# Tuning a nanobody against a DUF2277 protein

The target is a small, largely helical DUF2277 domain-containing protein, and the binder is a 120-residue nanobody. The structures and effects described here are a model's predictions and have not been checked by experiment.

Target sequence: MCRNITVLRGLEPAASSEEIYAAALQYVRKVTGVGSLSATTREPIERAAAEVARITEALLEEMPARRVPPPTVPPLRRPEVRARLGLD

Starting nanobody: QVQLQESGGGLVQAGGSLRLSCAASGSIFGFLRTGWYRQAPGKQRELLASISIGGKTNYADSVKDRFTISRDNAKNTVYLQINSLKPEDTAVYYCNSRYMDADGELYSYWGQGTQVTVSS

Predicted complex (target, then binder):
């Protein structure tokens, strides 16, 4: 399964723009079959991922709160991933 | 290659208003969260307002009733409307945005700043 595509509703703290966009990007790259991005495919991919992310955030804001947090944590919250990417 | 440019600052009398703009260069579609900050001389930079990729806004309590953040995606521009200005709002105002490229690399960009000076 795609690593960034995971349950985002009910996270504490709430899913960040980074987490939502990372999931959207993985989805768009998967369905378009793009393994390596070129200068000409980069912009359309980013544009599509941004639109998916915007819609996804709006949906998450509209949905009822979860009573129990999801069992998995998005990759961008894992300490080893954050350290590798220079996020803390 | 992302560049952010603030504009809209200037000298204004107390009680006045300004609209600050943060324009992004190029064809940028992966902007995530954009925030407006300010820094007065000798002080730390403070977060005033932010807007998420989906348009959710947050405000510092100190400016909550006077400042409004908004975004125009067609222009790749984030605005900060700053009303009922006080001399203590005098500072350089900066925008910051996070960008994730199509390879999933995350970047943070700052603009050069725009000066707001509020006279009594």
């Amino acid at each position: 399964m795609c690593r960034n595509i995971t349950v985002l509703r009910g996270l504490e703290p709430a899913a960040s723009s980074e987490e939502i966009y990372a999931a959207a990007l993985q989805y768009v790259r998967k369905v378009t079959g793009v393994g390596s991005l070129s200068a000409t495919t980069r912009e359309p991919i980013e544009r599509a991922a941004a639109e998916v992310a915007r819609i996804t955030e709006a949906l998450l804001e509209e949905m009822p709160a979860r009573r129990v947090p999801p069992p998995t944590v998005p990759p961008l919250r894992r300490p080893e991933v954050r350290a590798r990417l220079g996020l803390d | 290659q992302v560049q952010l440019q603030e504009s809209g600052g200037g000298l204004v009398q107390a009680g006045g208003s300004l609209r600050l703009s943060c324009a992004a260069s190029g064809s940028i579609f992966g902007f995530l969260r954009t925030g407006w900050y300010r820094q007065a001389p000798g002080k730390q930079r403070e977060l005033l307002a932010s807007i998420s990729i989906g348009g959710k806004t947050n405000y510092a309590d100190s400016v909550k009733d006077r400042f409004t953040i908004s975004r125009d995606n067609a222009k790749n521009t984030v605005y900060l409307q700053i009303n009922s200005l006080k001399p203590e709002d005098t500072a350089v105002y900066y925008c910051n945005s996070r960008y994730m490229d199509a390879d999933g690399e995350l970047y943070s960009y700052w603009g050069q700043g725009t000066q707001v000076t509020v006279s009594s």

Numbering runs sequentially along each chain rather than following an antibody scheme, and all mutations are in the nanobody.

All three binding loops meet the target. In CDR1, F29 lies against target E43, E46 and R47, and L32 against target E18 and Y21. CDR2 hydrogen-bonds to target S17 and E57 and forms a salt bridge with target E61. CDR3 stretches across the face, from target E18 to R29 and L37. Each variant is compared with the parent sequence, the best design up to that point.

## 1. R33H and D103Y

R33 in CDR1 only grazes target S17, while D103 in CDR3 forms salt bridges with target R29 and R42. Mutating both is predicted to be neutral, so the parent stays.

H33 remains peripheral. Y103 gives up the salt bridges but rests on target L37 and hydrogen-bonds to its backbone, which may be a roughly even trade.

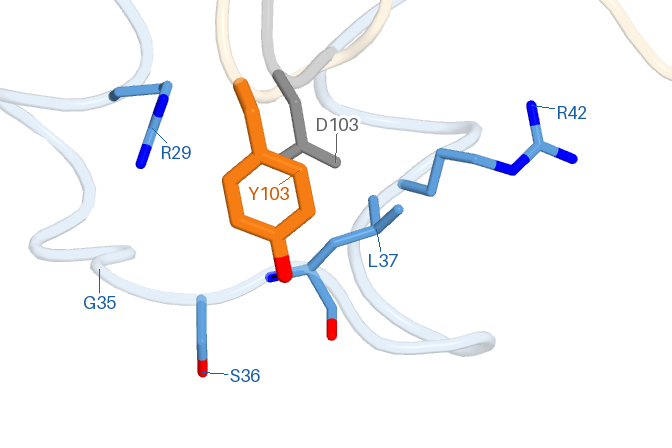
D103Y near target R29, L37 and R42, with the old side chain in gray, the new one in orange and target residues in blue. Throughout, dashed lines are the polar contacts of just the one model drawn; the description keeps to bonds found in a majority of the models.

## 2. G30Y, L32F, S52G and G104N

L32 sits against target E18 and Y21, and S52 hydrogen-bonds to target E57. G30 and G104 brush target Y21 and L25, respectively. The variant is predicted to bind worse and is dropped.

The model cannot place it reliably. Losing the serine hydroxyl or crowding CDR1 with new rings could each be responsible.

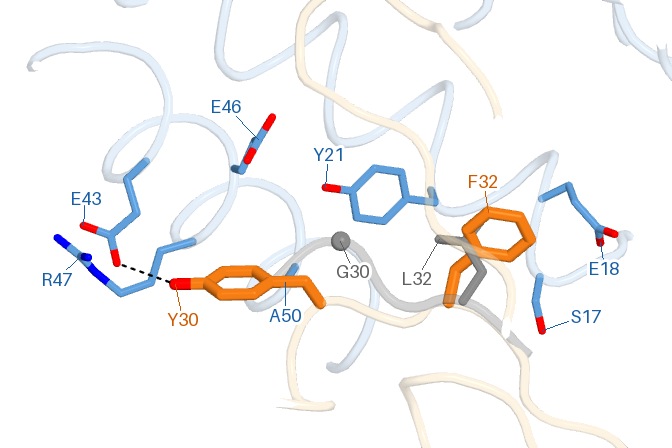
L32F and G30Y near target E18, Y21 and E46.

## 3. M100I and L106F

In CDR3, M100 lies on target Y21 and A22, and L106 on target E18 and L87. This pair is predicted to impair binding, and the parent is kept.

No dependable pose emerges. Both replacements are still hydrophobic, so shape may be the issue: isoleucine branches near the backbone, and phenylalanine is bulkier than leucine.

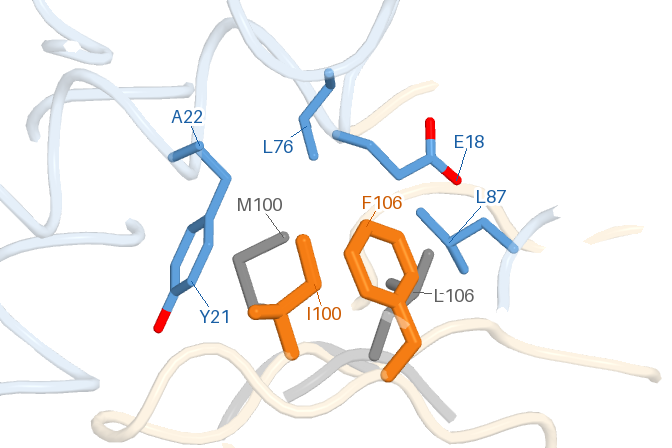
M100I and L106F beside target E18, Y21, A22 and L87.

## 4. M100Q and L106Y

The same residues, which cover target E18, Y21, A22 and L87, now become glutamine and tyrosine. The calculation disfavors the variant, and it is set aside.

Its placement is uncertain. Glutamine has roughly methionine's reach but a polar tip, and tyrosine again puts a ring at 106. Either might fit this patch poorly.

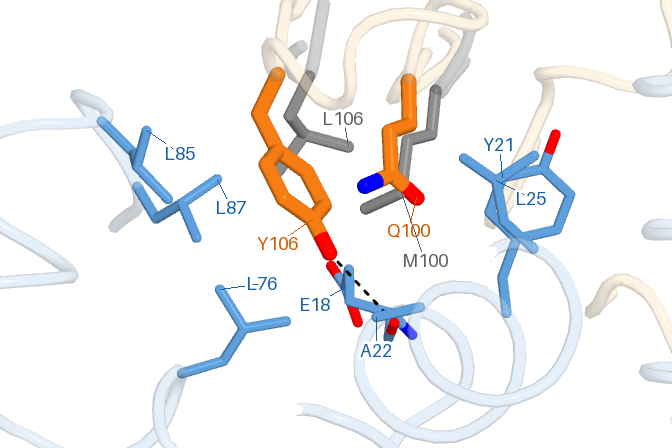
L106Y and M100Q with target E18, Y21, A22 and L87.

## 5. F29W

The nanobody's F29 rests along target E43, E46 and R47. With tryptophan here, predicted binding is about the same, and the parent stands.

W29 keeps those neighbors and adds hydrogen bonds to target E43 and, through backbone, E46. Elsewhere, I53 gains contact with target A50, while R98 stops packing against target E18. The site appears to accept either ring.

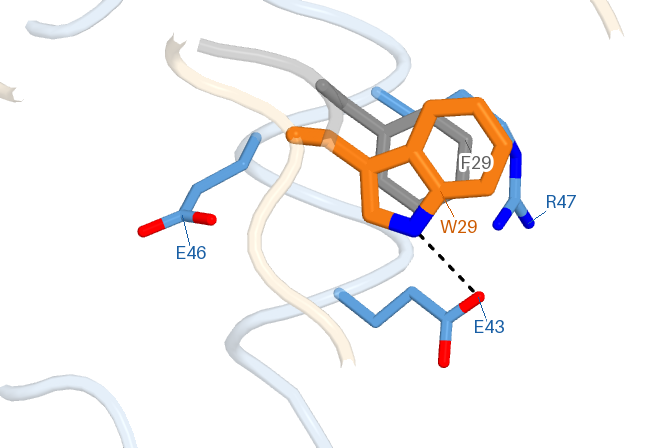
F29W against target E43, E46 and R47.

## 6. A102N and G104E

A102 touches target L37 and E46 and makes backbone hydrogen bonds with target R29 and E46. G104 just reaches target L25. The variant is expected to be a much weaker binder and is discarded.

There is no trustworthy pose to inspect. One possibility is that these polar side chains pay to shed water near the target's leucines and get little in return.

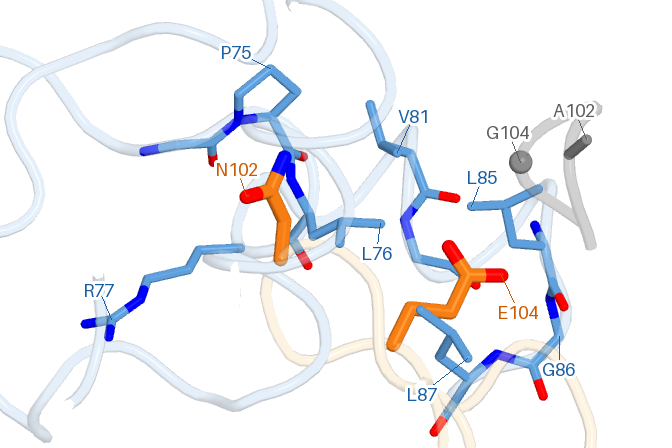
A102N and G104E, with the variant laid onto the earlier design's pose, near target L76, R77 and L85.

## 7. G54R and D101E

G54 in CDR2 makes a backbone hydrogen bond to target E57, and D101 lightly touches target L25, R42 and E46. Together the mutations are predicted to be strongly deleterious, leaving the parent in place.

The model finds no convincing arrangement. The new arginine could be repelled by the target's own R54, or the longer acid by target E46, but these are guesses.

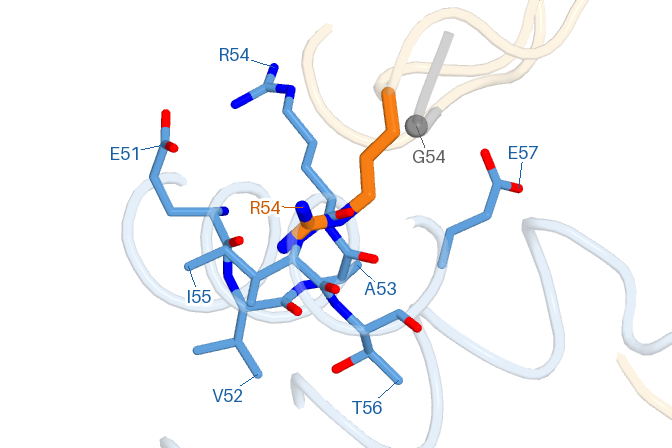
G54R, with the variant laid onto the earlier design's pose, near target A53, R54 and E57.

## 8. L32F, G55P, Y99K and D101E

L32 contacts target E18 and Y21, and Y99 both packs and hydrogen-bonds with target E46. G55 skims target E57, as D101 does target L25, R42 and E46. This variant is predicted to bind far worse and is not kept.

Without a reliable pose, the cause stays open. Proline may distort the CDR2 turn, and L32F and D101E have both appeared in other disfavored combinations.

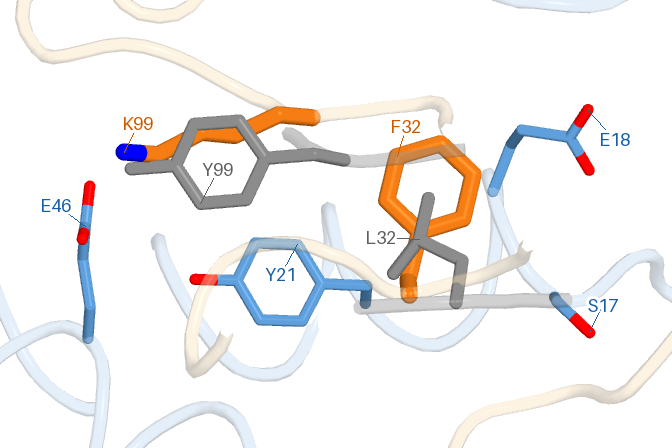
L32F and Y99K near target E18, Y21 and E46.

## 9. M100Q and D101S

M100 covers target Y21 and A22, while D101 has only glancing contact with target L25, R42 and E46. The calculation disfavors this pair, so the parent carries on.

The pose is again unresolved. M100Q is now linked to a loss with L106 intact. However, D101 has fared badly both lengthened and shortened, always alongside other mutations, and might help shape the loop.

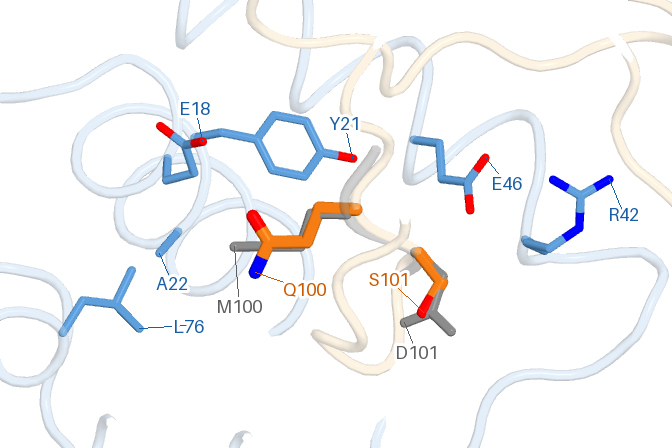
M100Q and D101S near target Y21, A22, R42 and E46.

## 10. I28T, F29W, G54S and G104Y

I28 has no stable target contact, and F29 lies on target E43, E46 and R47. G54 bonds through backbone to target E57, and G104 grazes target L25. The combination is predicted to improve binding and becomes the parent sequence.

Y104 spreads over target A22, L25 and Q26 and hydrogen-bonds to target R29. S54 keeps the backbone bond, adds a side-chain bond to target E57 and contacts target R54. W29 stays on target E46 and R47, with T28 just reaching E46. I53 shifts from target S17 to A50, and R98 loses its packing on target E18.

F29W was neutral alone, so Y104 and S54 are the likelier contributors, though this variant cannot separate them.

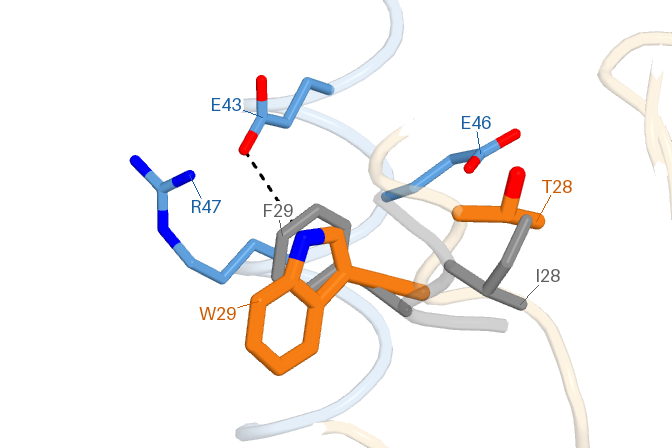
F29W and I28T beside target E43, E46 and R47.

## 11. W29F, A102S, Y104G and L106F

Two mutations restore starting residues, removing W29 from target E46 and R47 and Y104 from target A22, L25, Q26 and R29. The others replace A102, by target R29 and L37, and L106, on target E18 and L87. The result is expected to be a far weaker binder and is dropped.

No clear pose forms. Removing the Y104 ring is a plausible cause, though L106F also featured in an earlier loss.

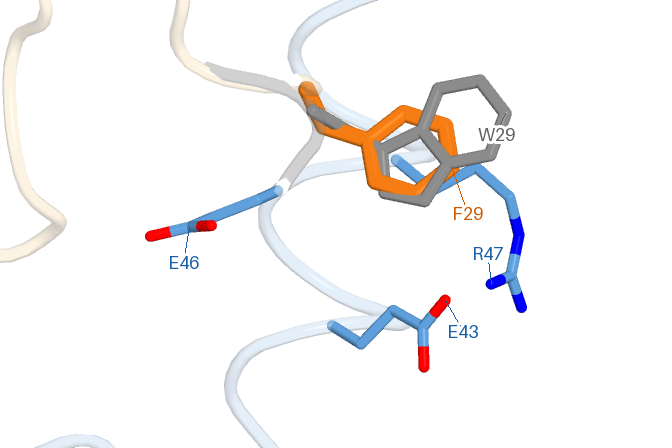
W29F next to target E43, E46 and R47.

## 12. S27N, I53V, R98E and Y104A

S27 touches target E43, I53 touches target A50, and R98 forms a salt bridge with target E18. Y104 covers the patch around target L25. These mutations are predicted to impair binding severely, and the parent is retained.

The model cannot settle on a placement. R98E would set one acid against another, and Y104A strips away a broad contact, so both are suspects.

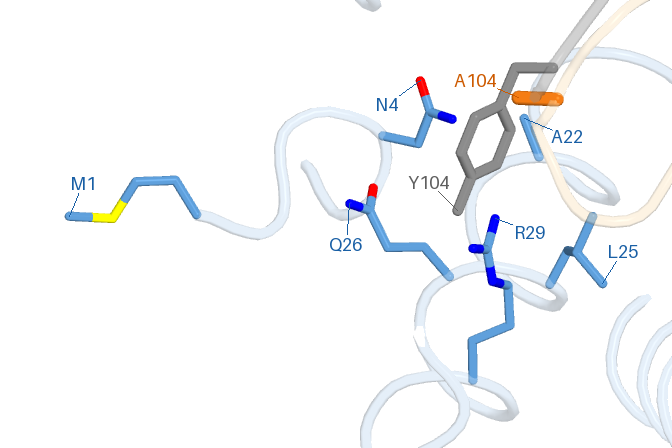
Y104A by target A22, L25, Q26 and R29.

## 13. A102Y

The small A102 touches target L37 and makes a backbone hydrogen bond to target R29. Tyrosine here is predicted to be beneficial, and the variant takes over as parent.

Y102 keeps that bond and nestles among target L25, R29, V34, S36, L37 and I45, hydrogen-bonding to the V34 backbone. Y104 now packs against target R29, and R98 against E18 once more. This single mutation suggests that alanine left a largely hydrophobic pocket unfilled, and that tyrosine suits both its walls and its polar edge.

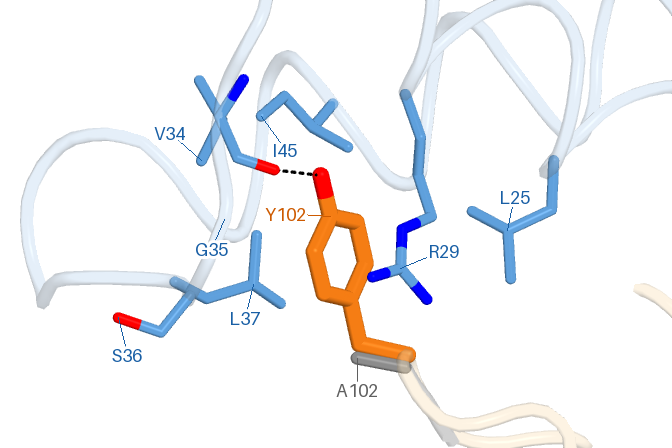
A102Y among target L25, R29, V34, L37 and I45.

## 14. F31I

F31 in CDR1 makes no lasting contact with the target. Replacing it with isoleucine leaves predicted binding essentially unchanged, so F31 stays.

I31 does not engage the target either. S27 and Y99 lose hydrogen bonds to target E46, and R98 loses packing on target E18, which suggests that these contacts matter little or come and go easily.

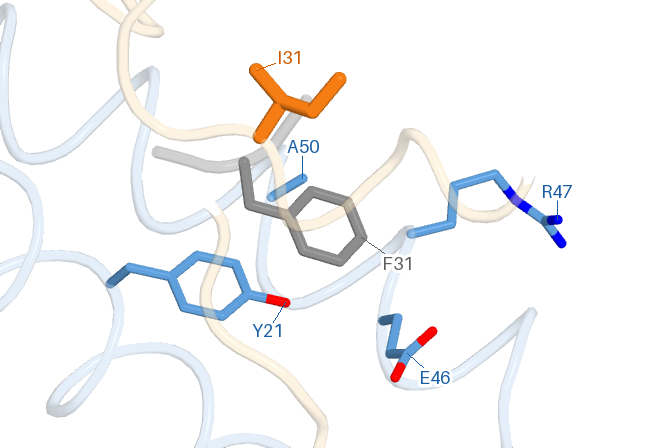
F31I with target Y21, E46, R47 and A50.

## 15. F31W and M100F

F31 has no persistent target partner, whereas M100 now lies on target E18, Y21 and A22. Enlarging both is strongly disfavored by the calculation, and neither change is kept.

No credible pose results. Every variant replacing M100 has done worse, hinting that its slim, flexible chain fits best. It never changes alone, though, and W31 could also disturb CDR1.

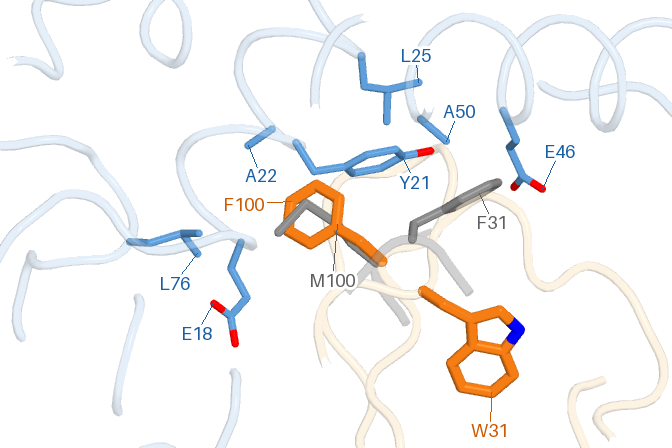
M100F and F31W near target E18, Y21, A22 and A50.

## 16. K56L and S108D

K56 in CDR2 lies against target E61 and forms a salt bridge with it, while S108 has no regular target contact. This variant is predicted to bind better and is the new parent.

L56 rests on target E57 and E61, D108 stays clear of the target, and S27 loses its hydrogen bond to target E46. An exposed salt bridge is often worth little, so leucine against the glutamates' carbon stems may be a good exchange. An indirect effect of D108 cannot be excluded.

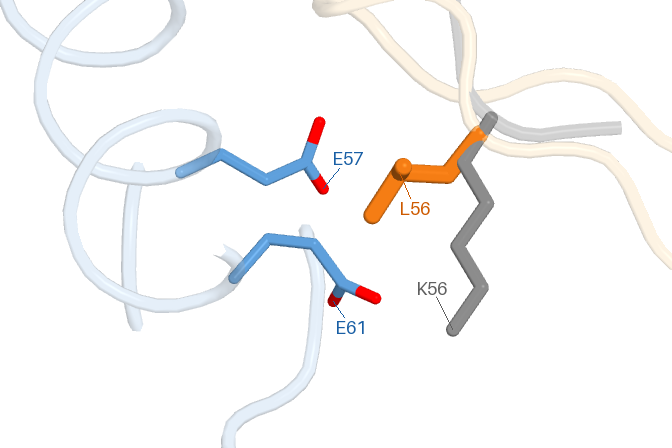
K56L alongside target E57 and E61.

## 17. E105Q

E105 in CDR3 makes only faint contact with target L85. Swapping its acid for an amide is predicted to be neutral, and the parent is unchanged.

Q105 hydrogen-bonds to the backbone of target L85. At the interface's edge, that bond may do little more than replace one to water.

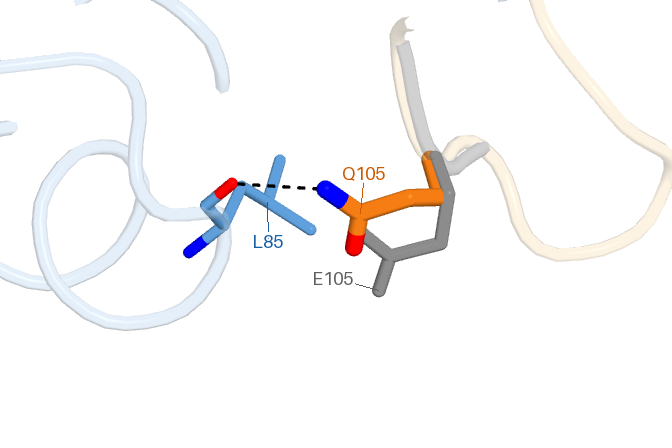
E105Q beside target L85.

## 18. Y104V

In the current parent, Y104 lies across target M1, A22, L25 and R29. With valine instead, the nanobody is expected to be a much weaker binder, so tyrosine remains.

V104 only brushes target N4, A22, L25, L76 and L85, and Y102 loses its packing on target V34. This isolates the importance of Y104. Hydrophobicity alone seems insufficient, and the ring probably both spans the patch and steadies its neighbor.

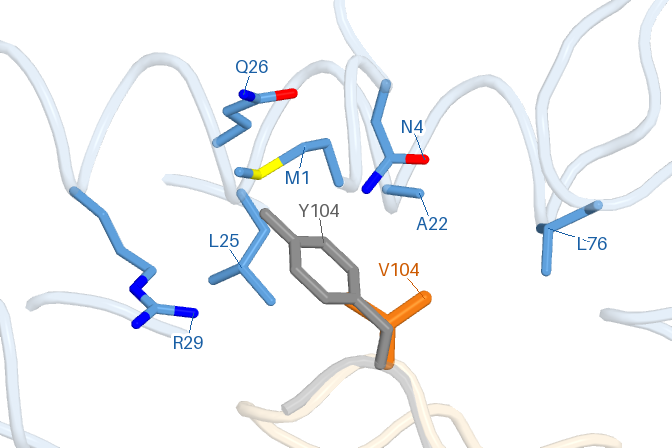
Y104V near target M1, A22, L25 and R29.

## 19. Y99V and Y102W

Y99 hydrogen-bonds to target E46, while Y102 fills the pocket by target L25, L37 and I45 and bonds to the target's V34 backbone. The pair is predicted to be deleterious and is not adopted.

V99 has no lasting target contact. W102 stays in the pocket and reaches target R42 and E46, but loses L25 and the V34 hydrogen bond. Y104 also stops packing on target R29. A poorer fit at 102 may explain the loss, although V99 could contribute.

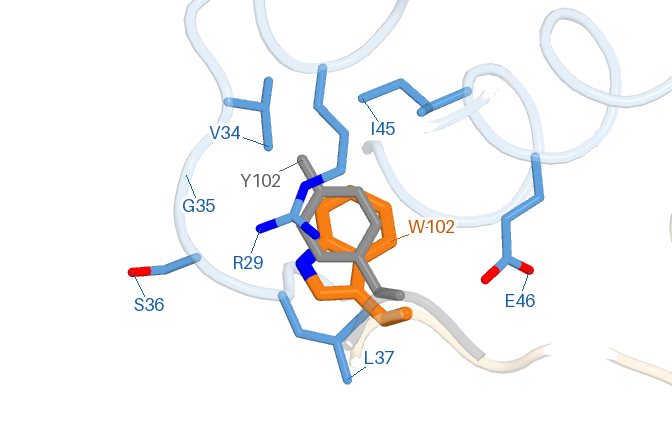
Y102W among target R29, V34, L37, I45 and E46.

## What this target wants

The best design is variant 16, which carries I28T, F29W, G54S, K56L, A102Y, G104Y and S108D. It is predicted to bind far better than the start, with moderate confidence in the modelled interface.

Final nanobody: QVQLQESGGGLVQAGGSLRLSCAASGSTWGFLRTGWYRQAPGKQRELLASISISGLTNYADSVKDRFTISRDNAKNTVYLQINSLKPEDTAVYYCNSRYMDYDYELYDYWGQGTQVTVSS

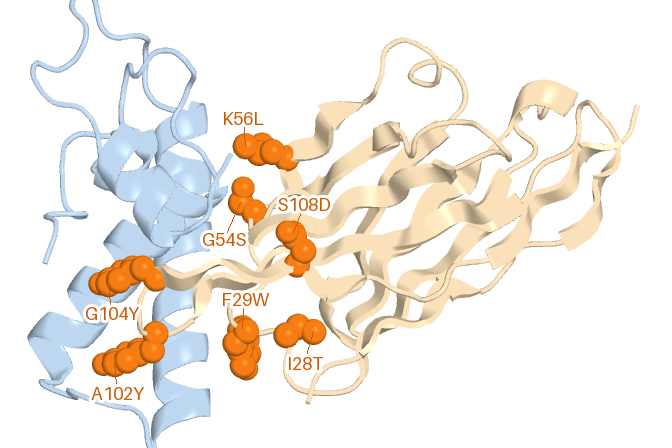
The final complex, with the target in pale blue, the nanobody in pale orange and side chains that differ from the start as orange spheres.

The predictions most clearly favor two tyrosines in CDR3, each supported by a single mutation. Y102 fills the pocket by target V34, L37 and I45 and bonds to the backbone at its edge. Y104 covers target A22, L25 and R29.

Support for the rest is less direct. The calculations favor keeping M100 and L32 on the target helix bearing E18 and Y21, L106 between target E18 and L87, and a positive R98 opposite target E18. Y99 supplies a hydrogen bond to target E46, and position 29 takes either phenylalanine or tryptophan along target E46 and R47. In CDR2, the favored arrangement has serines at 52 and 54 bonding to target E57, I53 on target A50, and leucine at 56.

The main thing to avoid is shrinking Y104. Combinations that replace M100 or D101, put rings at 32 or 106, or place small polar residues at 102 are also disfavored. Extra hydrogen bonds at the rim bring no clear predicted gain, whereas a side chain that fills the pocket does.